How does a nanobody grip a patch of nonpolar side chains bordered by charges? The target, a polyhydroxyalkanoic acid system protein from Acidobacteriota, presents P85, L88, M89, V92 and I93 on helical surface and M48, P63 and P84 on loops, with charged E43, K96 and R99 alongside. All structures here, and every gain, loss or lack of change, are computed rather than measured.

Target: MRGATGTGPVVGLRRMSTLTIEVPTIKGMDDLRETLDAALHEEFPGGMLKWRWEGDVIELWGPGAKGRILREEGQLVGRADLGPPASLMRPVIEKKMTRVLQKVAV

Starting nanobody: QVQLQESGGGLVQAGGSLRLSCVASGRTISDDVVVWFRQAPGKERKFVAAILGRRISYAESVKGRFTISRDNAKNTVHLQMNSLKPEDTAVYYCHSIDEDGYENYWGKGTQVTVSS

Computed backbone of the complex, before any changes:
Amino acid sequence: MRGATGTGPVVGLRRMSTLTIEVPTIKGMDDLRETLDAALHEEFPGGMLKWRWEGDVIELWGPGAKGRILREEGQLVGRADLGPPASLMRPVIEKKMTRVLQKVAV
Amino acid sequence: QVQLQESGGGLVQAGGSLRLSCVASGRTISDDVVVWFRQAPGKERKFVAAILGRRISYAESVKGRFTISRDNAKNTVHLQMNSLKPEDTAVYYCHSIDEDGYENYWGKGTQVTVSS
């Protein structure tokens, strides 16, 4: 039984899917810059995913996607919010981003 | 050689309808994510609609007016566009991504022009 009795427009639920990937590494972000850029170009060809370095953090974005990659406590961490159309492709995005992070972390 | 070819664009009056098709050759796209994007002059490509199996998503600006569908027998994805507005004027591109995410392809686009 719902108790929703509001009189104005209903604020819609955000249709976002949160993605977090953590990969152990002993490397600092300075050691990862060139290989991270190369791995991102390899896994996300075609120009749909864009990114920018902000200090030691990569900000990333694409159609329906925003995220970042950073180093936290011995780990390389990717975090993203995915909406349409990116949310439809979540398994693909997760697989490809995991490959990026794993490749550069070794 | 994999190719995607869009068709069905043209000039139409506001309130009218068009049906776009994206036909694939060189690979079967029945298991692909297929996305329609559109691009107005001087603007970036914007998401319109996507289909993966039975899952469908639309941009908010086209919900209720556009319908994406798949005809696997013809290796084709369609975009039925109803109640067209001048704001829908753009080149429409189809884009396919295989289920493993390594092969992705773009069509060359088809022009849709909606006059007042």

Numbering runs sequentially along each chain, without an antibody scheme. Substitutions are always in the binder, and each trial modifies the current lead, initially the starting nanobody.

Q: Y102 in CDR3 rests against target E43 and hydrogen-bonds to target R99. What does Y102K do?

A: Predicted affinity decreases. The complex cannot be modelled reliably, so the new contacts are unknown. Lysine may be a poor replacement for a flat ring, particularly near a positive arginine.

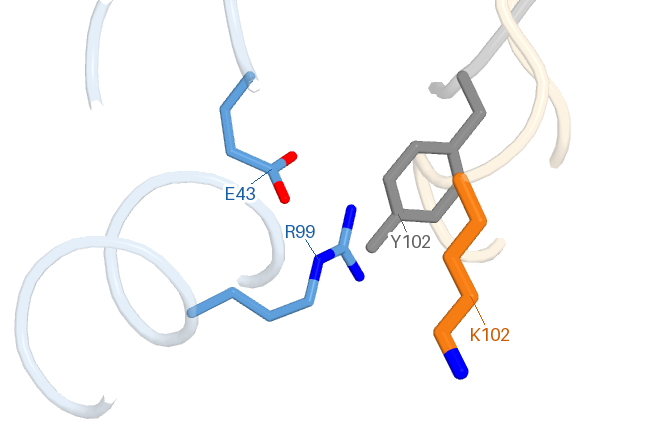
Y102K beside target E43 and R99, with the old side chain gray, the new one orange and target residues blue. Dashes in these pictures mark polar contacts in a single prediction; the description keeps to bonds found in a majority of the models.

Q: S57 in CDR2 touches target L88. How does S57E fare?

A: It is predicted to bind better and becomes the current lead. Glutamate reaches target P84 as well as L88, suggesting that its length helps. Elsewhere, binder Y102 gains contact with target K96, while binder D100 loses its salt bridge to target K95.

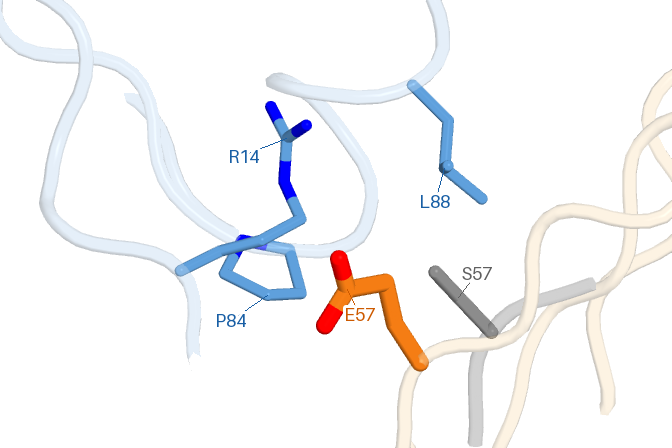
S57E with target R14, P84 and L88.

Q: E103 in CDR3 has no lasting contact with the target. What follows from E103G?

A: Predicted affinity decreases. Glycine makes no steady contact either, but binder H95 loses target M48 and binder Y102 loses target E43, although the salt bridge to target K95 returns. Added flexibility may unsettle the loop.

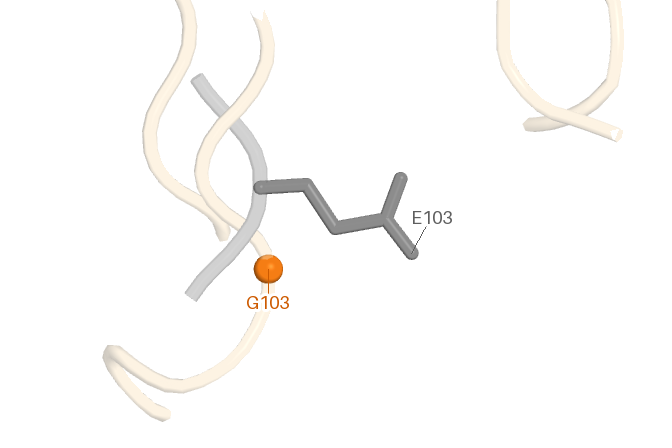
E103G, with no target residue near enough to draw.

Q: In CDR2, I51 grazes target L88 and R55 lies against it. What about I51M/R55V?

A: Predicted affinity is about the same, and the current lead stays. Methionine still only grazes that leucine and valine still packs against it, so the pair seems to add little.

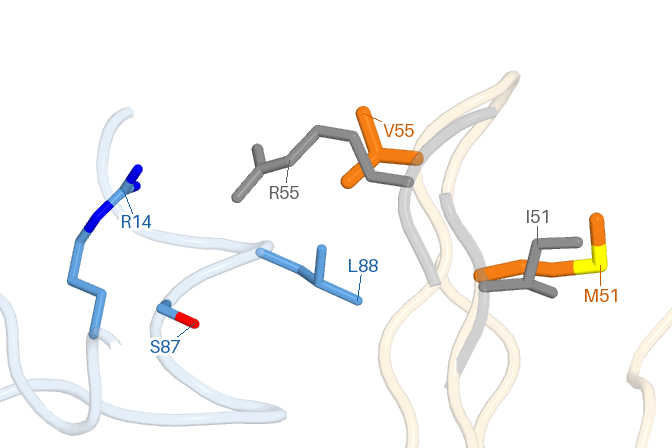
I51M/R55V with target R14, S87 and L88.

Q: Binder D100 brushes target V92 and K96, while binder Y102 contacts target E43 and K96 and hydrogen-bonds to E43 and R99. How does D100I/Y102I compare?

A: The pair is predicted to bind worse. I100 remains peripheral, and I102 only skims target P45 and K96. Losing the ring's packing is a plausible cause, though neither substitution is isolated.

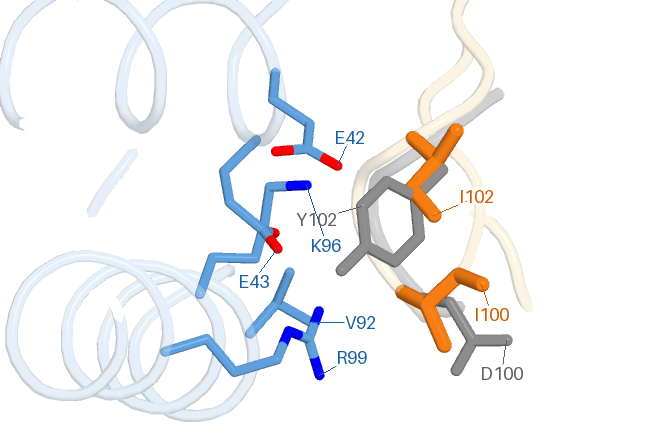
D100I/Y102I with target E42, E43, V92, K96 and R99.

Q: The backbone of G101 in CDR3 hydrogen-bonds to target K96, and binder E103 has no steady partner. What does G101M/E103G do?

A: Predicted affinity increases, and both substitutions carry forward. Methionine settles against target F44, M89, V92, I93 and K96, and the backbone of binder D100 now bonds to K96. Since E103G alone was unfavorable, the gain probably comes from methionine covering this largely nonpolar surface.

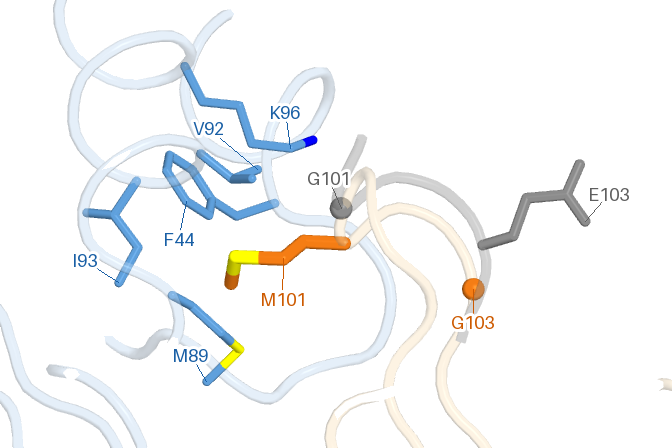
G101M/E103G with target F44, M89, V92, I93 and K96.

Q: Binder R55 leans on target L88. What happens with R55P?

A: This variant is predicted to bind worse. Proline hardly reaches the leucine, and binder Y102 loses contact with target K96. Valine kept the packing earlier, so proline's constrained backbone may be the difficulty.

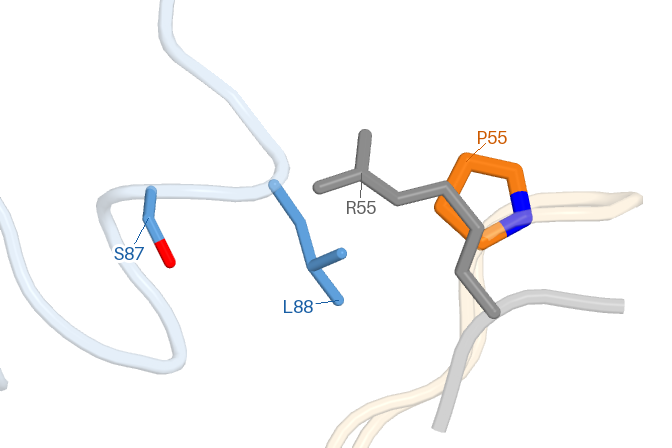
R55P with target S87 and L88.

Q: V35 in CDR1 touches target P85, and I97 in CDR3 touches target M48 and M89. What is the effect of V35T/I97R?

A: Predicted affinity holds roughly steady, and the pair is not adopted. Both positions keep their partners, perhaps because threonine resembles valine in shape and arginine's hydrocarbon stem can lie against methionine.

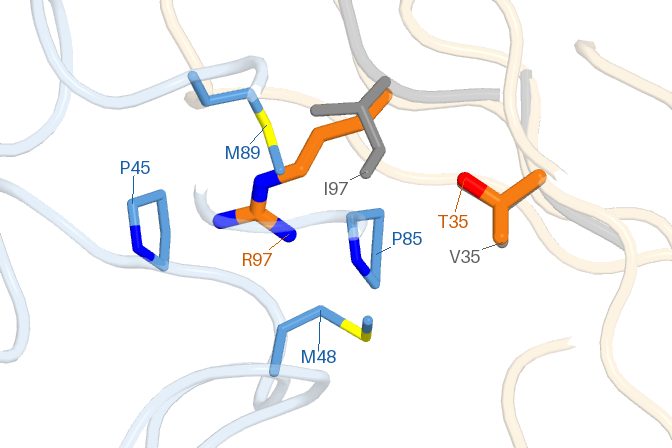
V35T/I97R with target P45, M48, P85 and M89.

Q: Binder Y102 now contacts target E43, P45 and K96, with hydrogen bonds to E43 and R99. How does Y102F fare?

A: It is predicted to bind about as well, and the current lead keeps tyrosine. Phenylalanine retains target E43 and P45 without either hydrogen bond, suggesting that the ring matters more than the hydroxyl.

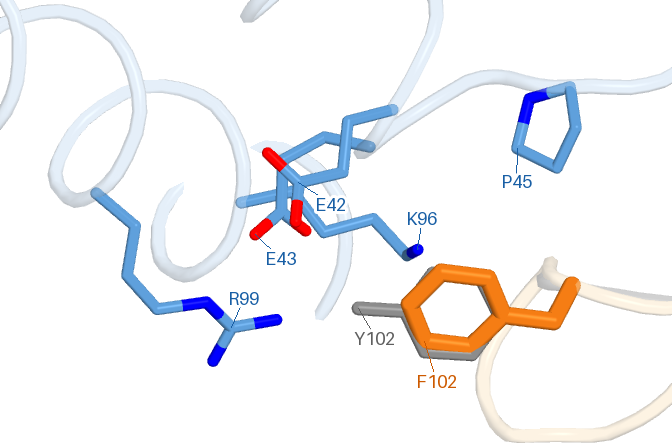
Y102F with target E42, E43, P45, K96 and R99.

Q: V33 in CDR1 sits against target M89, and binder I97 against target M48 and M89. What follows from V33D/I97L?

A: Predicted affinity decreases sharply, and no dependable model of the complex emerges. Burying aspartate's charge against methionine would be costly, but the change of shape at binder position 97 may also contribute.

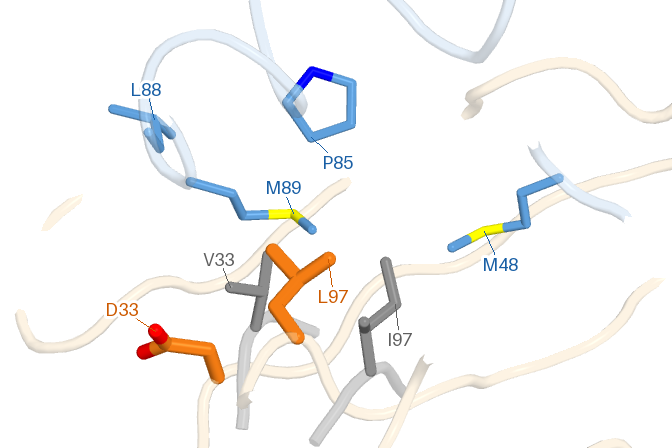
V33D/I97L with target M48, P85, L88 and M89.

Q: In CDR3, M101 covers target F44, M89, V92, I93 and K96, and N104 touches target M48. What about M101F/N104Y?

A: The pair is predicted to bind much worse. F101 keeps the same partners, Y104 meets target G46 instead of M48, and binder Y102 loses target E43 and K96. Either new ring could be displacing the loop.

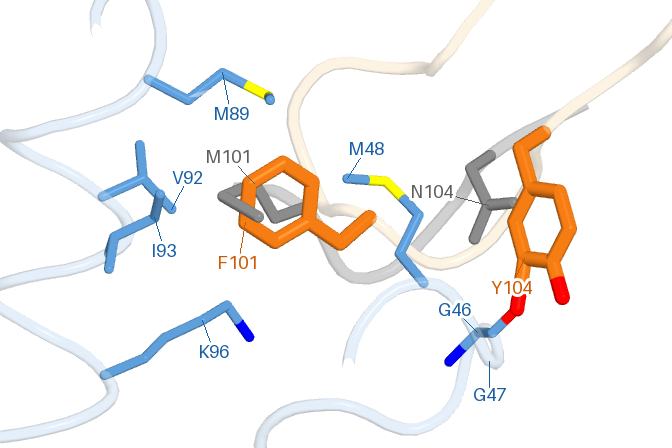
M101F/N104Y with target G46, G47, M48, M89, V92, I93 and K96.

Q: A50 in CDR2 only just reaches target P85 and L88. What does A50Y do?

A: Predicted affinity decreases greatly. Tyrosine contacts target P84 and L88, and some contacts form elsewhere, but binder V33, F47 and R55 lose target M89, P85 and L88, respectively. The large ring probably forces the interface to shift.

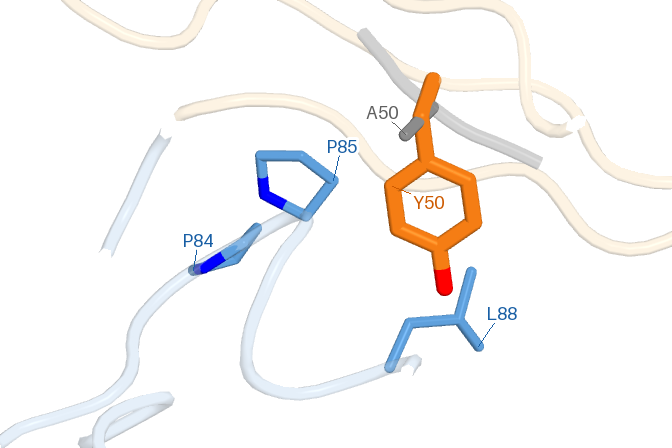
A50Y with target P84, P85 and L88.

Q: Binder D100 hydrogen-bonds through its backbone to target K96. How does D100G compare?

A: Predicted affinity is essentially unchanged, so aspartate stays. Glycine keeps the bond and the backbone of binder M101 also engages that lysine, implying that the side chain at 100 contributes little.

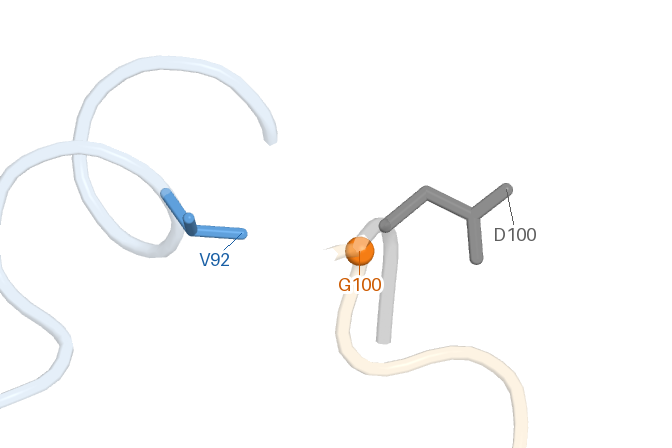
D100G with target V92.

Q: In the current lead, E57 rests on target P84 and L88 and forms a salt bridge with target R14. What happens with E57Y?

A: The variant is predicted to bind far worse. Tyrosine keeps the packing but lacks the salt bridge. Lost charge pairing, perhaps compounded by bulk, is a likely explanation.

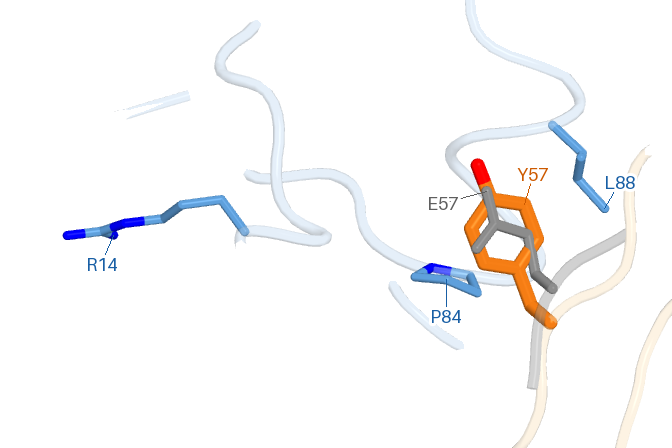
E57Y with target R14, P84 and L88.

Q: Binder V33 touches target M89. What is the effect of V33L?

A: Predicted affinity increases, making this the current lead. Leucine spans target L88 and M89, and its longer nonpolar reach likely improves the fit. Binder M101 gains target M48 and a backbone hydrogen bond to target K96, while binder I97 loses target M89.

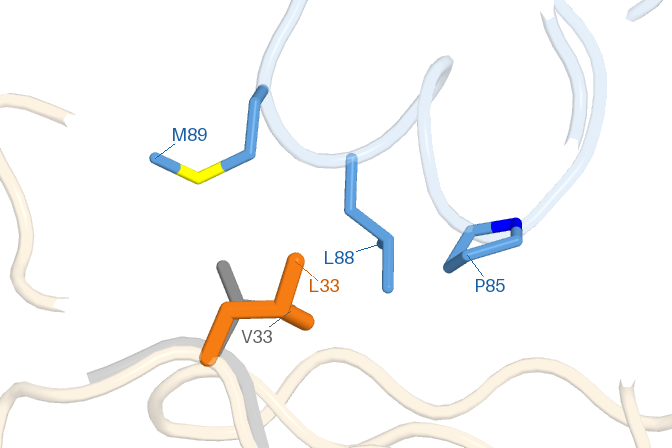
V33L with target P85, L88 and M89.

Q: Binder L33 contacts target L88 and M89, while binder R55 lies on that leucine and hydrogen-bonds to its backbone. How does L33I/R55K fare?

A: It is predicted to bind worse. The packing partners remain, but K55 lacks arginine's hydrogen bond and binder M101 loses its backbone bond to target K96. Either the altered branching or the missing guanidinium group could be responsible.

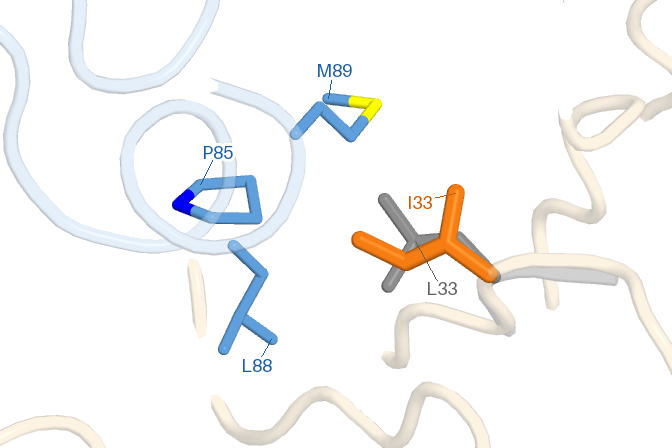
L33I with target P85, L88 and M89.

Q: Binder M101 contacts target M48, M89, V92, I93 and K96, and its backbone bonds to K96. What does M101F alone do?

A: Predicted affinity decreases steeply. Phenylalanine meets target F44 instead of M48 and loses the backbone bond, while binder Y102 loses its packing on target E43 and its bond to target R99. A rigid ring apparently cannot adapt here as methionine does.

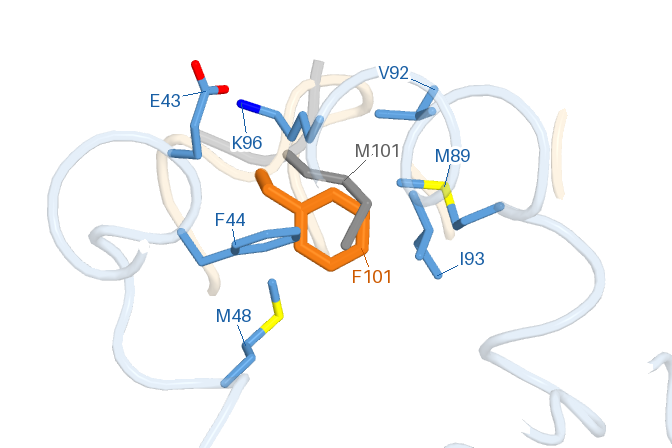
M101F with target E43, F44, M48, M89, V92, I93 and K96.

The best design overall carries V33L/S57E/G101M/E103G. It is predicted to bind far better than the start, and its interface is modelled with confidence.

Final nanobody: QVQLQESGGGLVQAGGSLRLSCVASGRTISDDLVVWFRQAPGKERKFVAAILGRRIEYAESVKGRFTISRDNAKNTVHLQMNSLKPEDTAVYYCHSIDEDMYGNYWGKGTQVTVSS

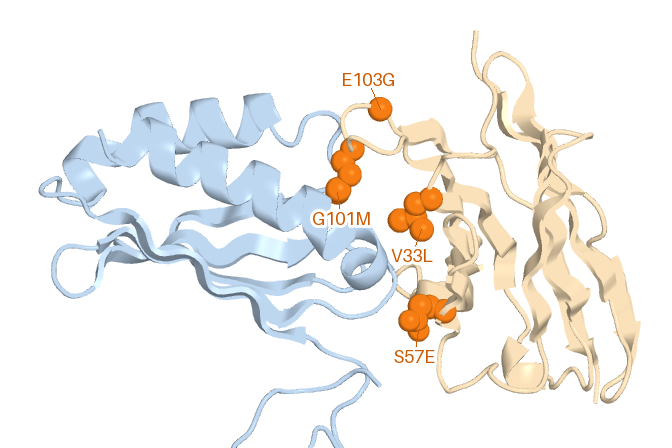
The final complex, with the target pale blue, the binder pale orange and side chains that differ from the start as orange spheres.

The predictions favor a binder that covers the target's nonpolar patch with well-fitting aliphatic side chains: methionine at 101 against target M48, M89, V92 and I93, and leucine at 33 across target L88 and M89. Binder V35, F37 and F47 cover target prolines, and binder H95, I97 and N104 surround target M48.

At the edges, they favor an aromatic ring at binder position 102, with the hydroxyl optional, and glutamate at 57, although its salt bridge to target R14 is not seen in the final model. Binder position 55 appears to need a side chain that packs against target L88, while position 100 can work through its backbone alone.

They disfavor aromatic bulk at binder positions 50, 57 and 101, proline at 55, loss of the ring at 102 and glycine at 103 on its own. A negative charge at 33 is also suspect, though it appears only in a paired substitution.